Minibinder mutations against an integron gene cassette protein

A binder at this site has to cover oily side chains while accommodating the positive charges that sit among them. The target is a bacterial integron gene cassette protein, and the binder is a 63-residue miniprotein. All structures and changes in binding here come from computation, not measurement.

Target sequence: MRYKLVRCFTNQPRGEKVMSENANGAKDMPRPWYEILLKRLDLLARNCCSLERLMESGEAFMRTGLSLAMRHLIIRALQELLIKNARNYEQGAITYFKLLIRQLGQGDLWYMVALGRIHEYAMRDDAMQALREEVSDLLASEITQTERAWIIRELDRMLCEESAGYHQNAVAYLKTLRQWMAE

Starting binder: MSKEEELEELKEDLKEYEKALEEAEKKHHHGDHGSKAYMKQLRELIRDFKEIIKNREKKLKEE

The predicted pose of the binder on its target:
């Protein structure tokens, strides 16, 4: 249920105190420092001509001891910035955000990076072959039970929340992938 | 949106973040250890806003 709380930081109404509906989360949660850093990255990417300044601010993620859960949340948030705001960014900033996602996902979050590419290919009408190749690579990977659960949850989120922007063939294919992962 | 309107939005956002830092500093004074990294990032964000605002004001004067 931790994953529903991640979505709240991007959709919480400003200026309103929100109490958690979960009894364990009834306490007001302080804003995580990474939300502020993500705002810095977005602000600099929209307003700063200096890629060096942007990279200096993003280095803070790499210097901080991040838990697996925090790295997962940060990767998802960066992917959302690219989806929603990339039209306002210079190409250098876009390239850097993609690099940062790859760096944060290196090792034990490799499937989040792969799912991000799957999302990108599903949005494009000329990328079904790339989509099939990425899915094939995912299925060929050694996937732990924990990773499988995360992949299924992320596929469900993608199909529920993002698939309006996907091509119909990609939606059908991702539903099939979701079924394969559950077996 | 005009350049002047964008500048005013940045100034309004800056005020909101300055208020958030003040509130976070009060909570930290009462022993909330989890807020130290949050306050650090807020201070950096506020500095970024001020620099961007200053640069935009300079460009408007040159035009």

In the starting model, the binder's second helix does most of the touching. Its Y38, Q41, L42 and L45 gather around target I36, while F49 and I52 rest on target L43. Binder D48 pairs with target R40 and R53, and binder E51 with R53. The first helix contributes Y17, against target K39. This sequence is the initial working design.

With Q41→F, E44→D, E51→D and N55→R, predicted binding improves over the working design. On the second helix, F41 keeps the glutamine's contacts with target W33, I36 and L37 and adds A60, plausibly because a nonpolar ring suits that patch. The shorter D44 still lies against target R40, and D51 retains the salt bridge to R53. R55 hydrogen-bonds to the backbone of target N47, where N55 had no steady partner. As the pose shifts, binder Y17 gains target I36, while A37 loses W33 and Y38 loses R31. The credit cannot be divided, and all four mutations carry forward.

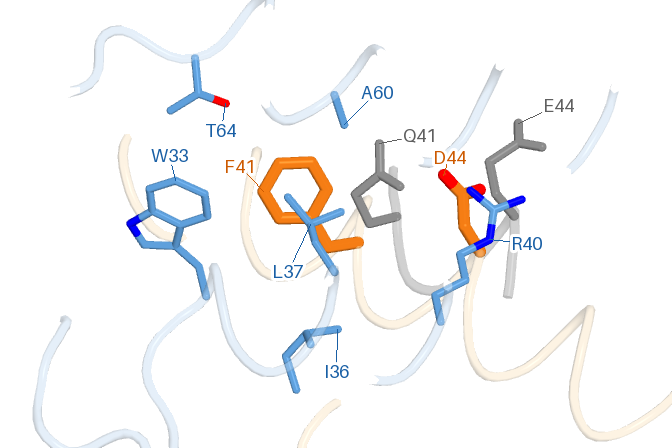
Q41→F and E44→D near target W33, I36, L37, R40 and A60, with old side chains gray, new ones orange and target residues blue. Only one of the repeated predictions is pictured each time, with dashes for its possible hydrogen bonds; the text goes by what most predictions agree on, which may be fewer bonds.

The takeaway for E12→R, D13→A, F41→Y and L45→S is that predicted binding deteriorates sharply, with no reliable pose. Binder L45 normally sits against target I36, K39 and R40, and a small polar serine would leave much of that surface uncovered. Y41 adds a hydroxyl at the oily patch. On the first helix, E12 has no steady partner and D13 only grazes target R2 and K39, but replacing them makes the binder more positive toward a basic site. The mutant is dropped.

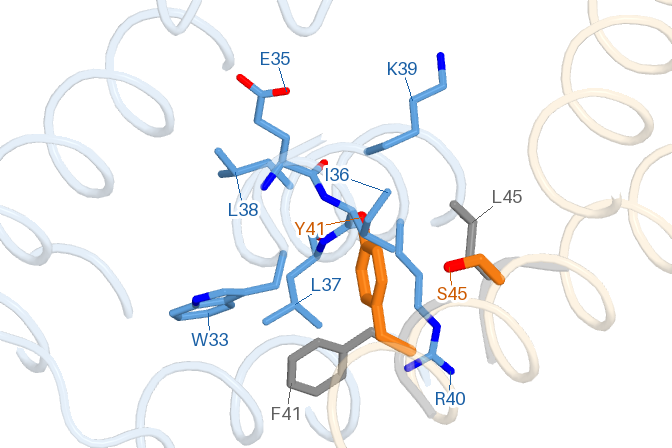
F41→Y and L45→S laid onto the earlier pose, with target W33, I36, L37, K39 and R40.

What is modeled next is H28→Y with S35→G, and the pair appears to enhance binding. Binder position 28, in the loop, has no steady target contact before or after. Position 35, on the second helix, goes from no steady contact to just brushing target D28. The pose shifts, but these contacts do not explain the gain. Both mutations join the working design.

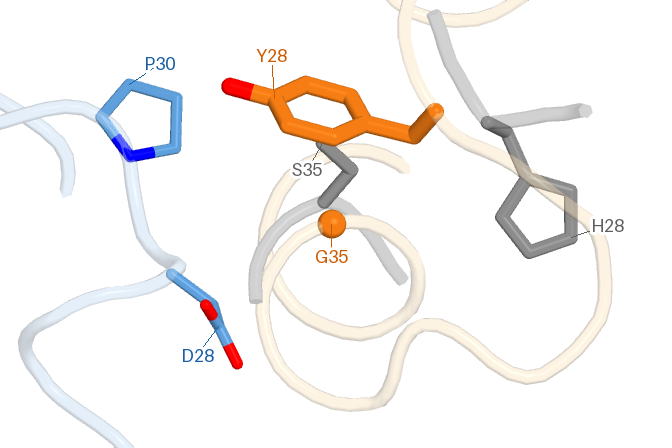
S35→G and H28→Y near target D28 and P30, with the old binder laid onto the new pose.

Under D44→E and R56→K, the interface is expected to become weaker. The longer E44 turns a packing contact with target R40 into a salt bridge, and K56 keeps the arginine's hydrogen bond to target N47. The contacts alone would suggest a gain, so a new salt bridge is no guarantee of a better prediction. D44 and R56 stay.

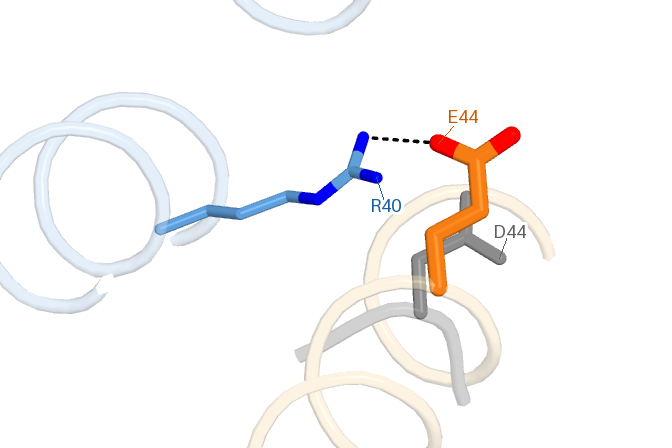
D44→E beside target R40.

With Y38→L and D51→Q, predicted binding falls far below that of the working design, and no dependable pose emerges. Binder Y38 rests on target P30 and W33, whose rings probably favor a broad aromatic face over leucine. Glutamine at 51 lacks the charge for the salt bridge to target R53. Either loss could matter, and neither mutation is kept.

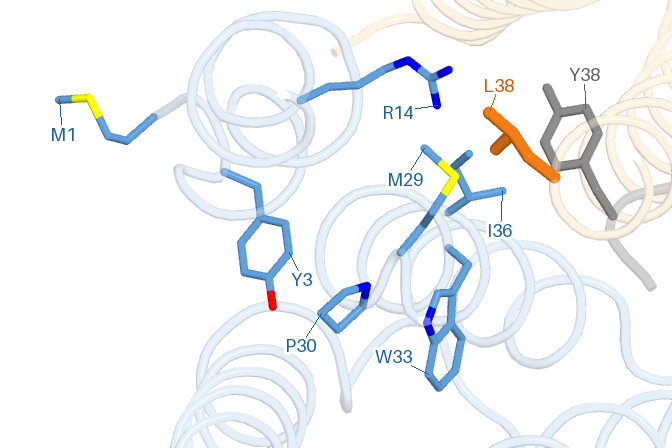
Y38→L among target M29, P30, W33 and I36.

For E16→I and R55→V, the upshot is a large drop in predicted binding, without a credible pose. Binder E16, on the first helix, has no steady target contact at this stage. R55 reaches the backbone of target N47, which a valine side chain cannot hydrogen-bond to. Both replacements also branch close to the backbone, which tends to be less comfortable in a helix. The working design is unchanged.

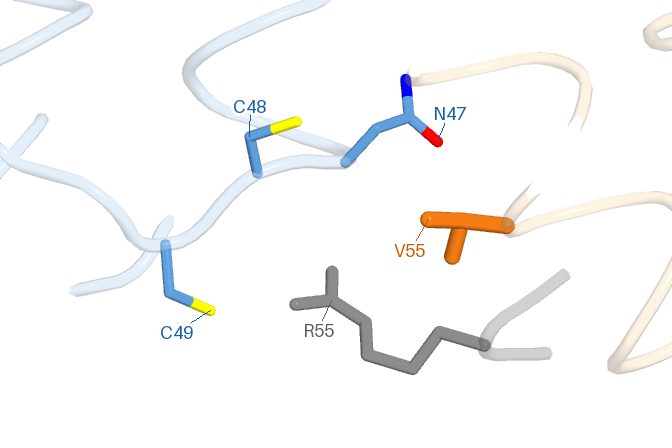
R55→V near target N47, C48 and C49.

Modeling Y17→E with D48→N suggests severely impaired binding. Binder Y17 gives up target I36 and K39, and position 48 loses its salt bridges to R40 and R53 and its packing on L44. The binder settles elsewhere, with E17 pairing with target R132 and hydrogen-bonding to N169 and Y173, and N48 hydrogen-bonding to T176. These new contacts belong to a different pose and evidently do not make up for the old ones. Both mutations are discarded.

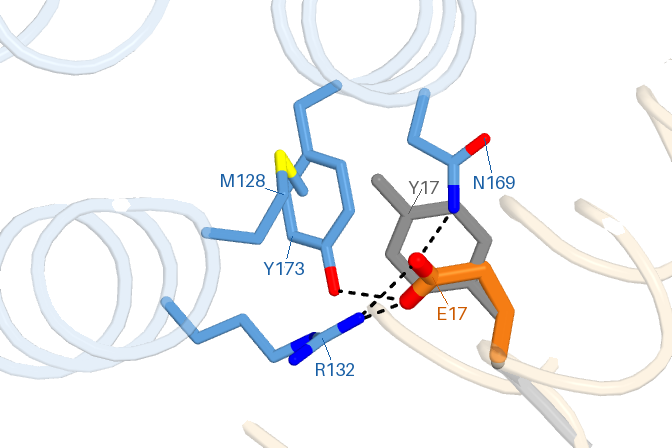
Y17→E with target M128, R132, N169 and Y173, the old binder laid onto the new pose.

Under K27→E and D48→S, the predicted interface becomes much weaker, and the binder cannot be placed with confidence. Binder K27, on the first helix, has no steady partner, so suspicion falls on position 48. Serine is short and neutral, unable to replace a carboxylate shared between target R40 and R53. The mutant is set aside.

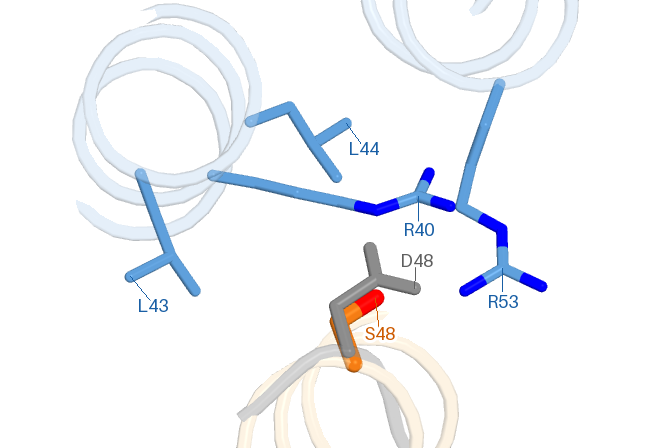
D48→S laid onto the earlier pose, with target R40, L43, L44 and R53.

With E12→R and D48→A, computed binding deteriorates greatly versus the working design, again without a trustworthy pose. Alanine suits a helix but offers target R40 and R53 no polar partner. Binder E12 has no steady contact to lose, although its charge reversal may contribute. The shared result for asparagine, serine and alanine points toward a need for charge at 48, and D48 remains.

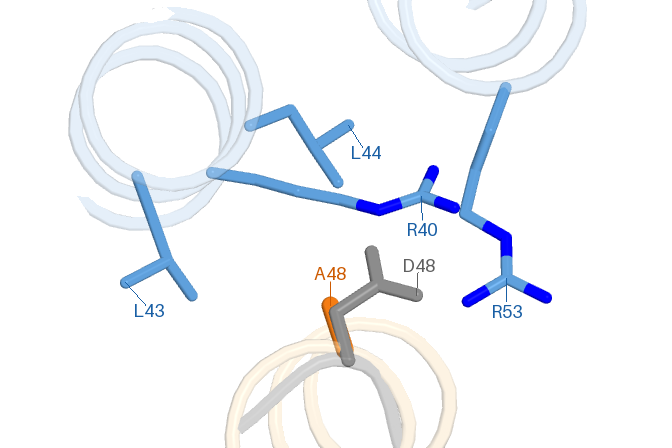
D48→A laid onto the earlier pose, with target R40, L43, L44 and R53.

The result for L42→I and K58→R is that predicted binding improves. Binder I42 packs against target I36 as leucine did, with the same volume in a different shape, and position 58 has no steady target contact in either form. The pose shifts, so a subtle change in fit is possible, though the contacts at these positions give no clear reason. Both carry forward. In the updated model, binder E16 forms a salt bridge with target R31, and I52 also touches target C49.

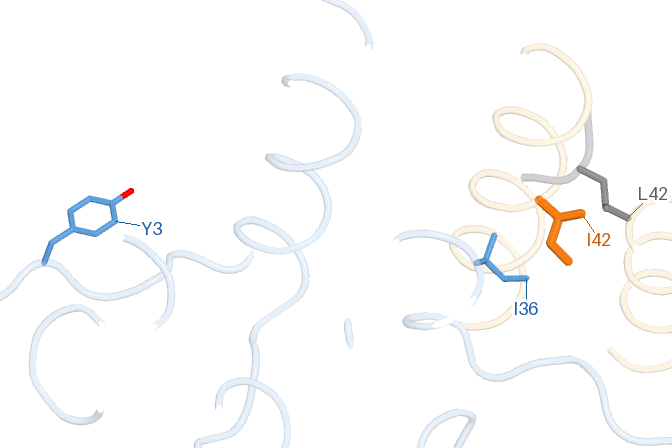
L42→I beside target Y3 and I36.

The next mutant combines E16→Q, K27→L, D48→E and I52→Y, and is predicted to bind far less well, with no settled pose. Q16 cannot keep the salt bridge to target R31, while K27 has only a glancing contact with M29 to lose. E48 preserves the charge but lengthens the side chain, so geometry may matter there too. Tyrosine may be too bulky where binder I52 meets target L43, N47 and C49. None is retained.

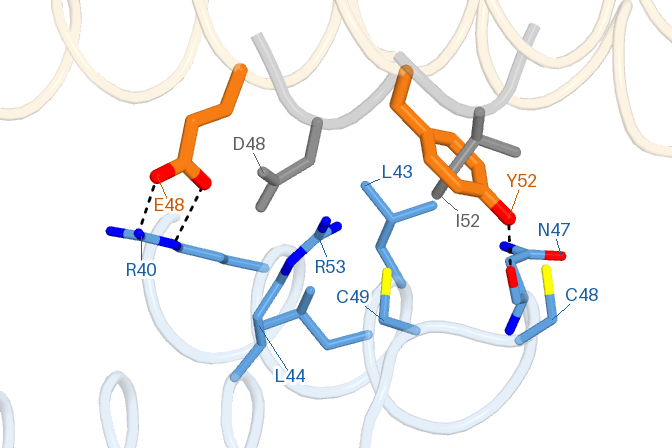
D48→E and I52→Y with target R40, L43, N47, C49 and R53.

Under E16→M, F49→W, D51→E and I52→L, the interface is expected to weaken greatly, and no convincing pose is found. Methionine removes the acid facing target R31. Enlarging binder F49 and reshaping I52 alters both side chains on target L43 at once, which may spoil their fit. E51 is a less obvious suspect, since it pairs with target R53 in the starting model. The working design stands.

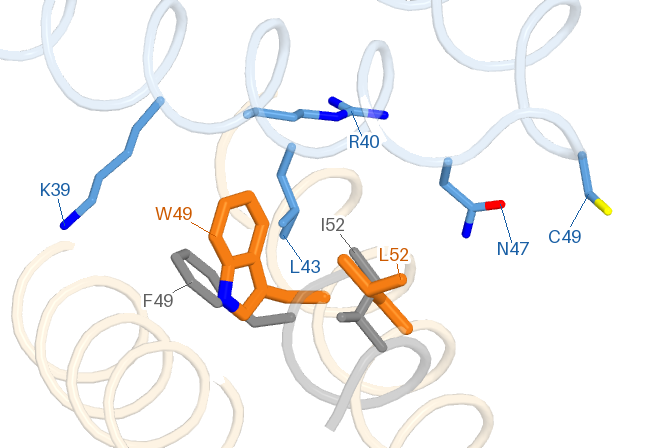
F49→W and I52→L with target K39, R40, L43, N47 and C49.

With E16→R, D32→E, D44→N and L45→F, predicted binding drops far below the working design's, leaving the pose uncertain. R16 would face target R31 with a like charge, and N44 removes an acid beside R40. Phenylalanine may crowd the space that binder L45 fills against target I36, K39 and R40. Binder D32, in the loop, has no steady partner. The set is rejected.

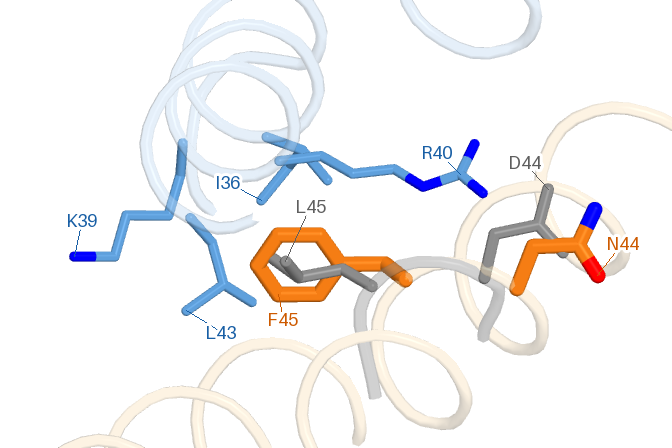
L45→F and D44→N laid onto the earlier pose, with target I36, K39, R40 and L43.

For E16→K, E23→Y, L45→F and R47→E, the prediction is a steep loss of binding and no reliable pose. Binder R47 lies near the like charges of target R40 and R53, so an acid there seems sensible. Any benefit may be masked by the repeated F45 and by K16 opposing target R31. E23, on the first helix, has no steady target contact. Nothing carries forward.

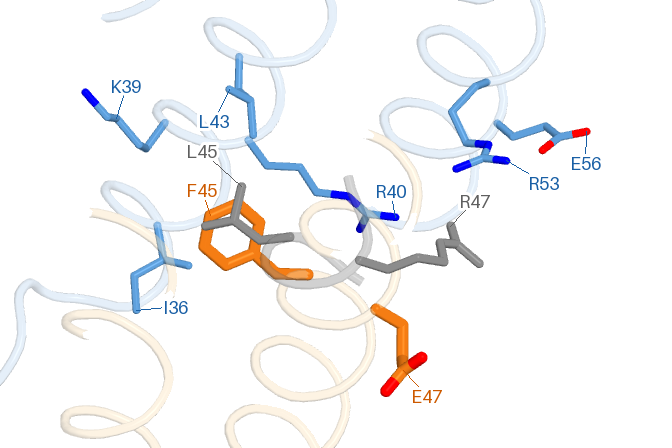
L45→F and R47→E with target I36, K39, R40, R53 and E56.

When E16→N, F41→Y, I52→Y and R55→Q are modeled, they appear to impair binding heavily. N16 loses target R31, while Y41 keeps W33, I36 and L37. Y52 holds target L43 but trades N47 and C49 for R46. Q55 hydrogen-bonds to target N47 in place of the arginine's backbone bond. In the shifted pose, binder R56 loses its bond to N47 and F49 gains target K39. Disruption at both ends of the interface may explain the loss, and the mutant is dropped.

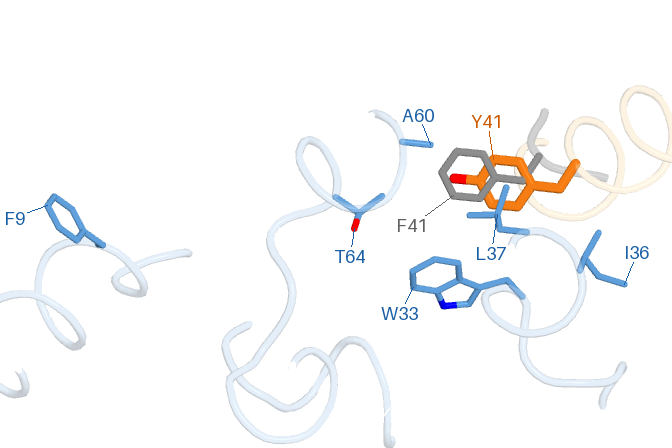
F41→Y with target W33, I36, L37, A60 and T64.

Under R47→V and D51→L, the modeled interface becomes weaker. V47 removes the like charge near target R40 and R53, but L51 gives up the salt bridge to R53. The pose shifts, and both new side chains only skim R53. Losing the acid plausibly outweighs any relief from repulsion, so R47 and D51 stay.

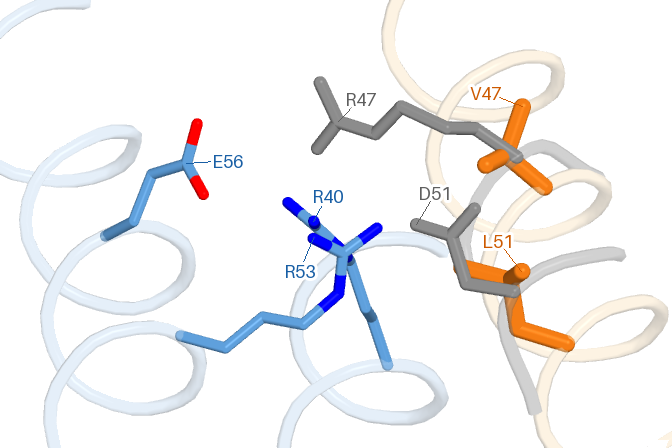
R47→V and D51→L with target R40, R53 and E56.

The best design overall carries H28→Y, S35→G, Q41→F, L42→I, E44→D, E51→D, N55→R and K58→R. It is predicted to bind far better than the start, with a confidently modeled interface.

Final binder: MSKEEELEELKEDLKEYEKALEEAEKKYHHGDHGGKAYMKFIRDLIRDFKDIIKRRERKLKEE

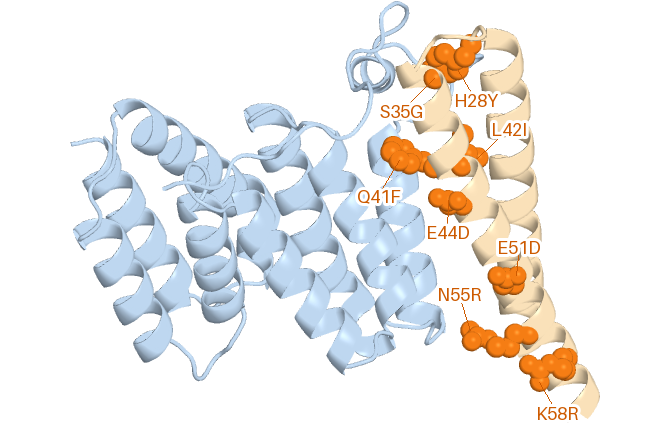
The final complex, with the target pale blue, the binder pale orange and side chains that differ from the start as orange spheres.

The predictions favor a nonpolar core on the binder: aromatic Y17, Y38 and F41 with aliphatic I42 and L45 over the target surface around W33 and I36, then F49 and I52 on target L43. They also favor acids facing the target's basic residues, with D48 between R40 and R53, D51 at R53, D44 beside R40, E16 at R31 and D13 at K39. Binder R55 and R56 supply hydrogen bonds to target N47. Mutants that neutralize or lengthen D48, remove the acid at 16 or 51, put serine at 45, or enlarge 41, 45, 49 or 52 beyond these side chains all fare worse in the models. Those are the changes to avoid, bearing in mind that each is tested only alongside other mutations.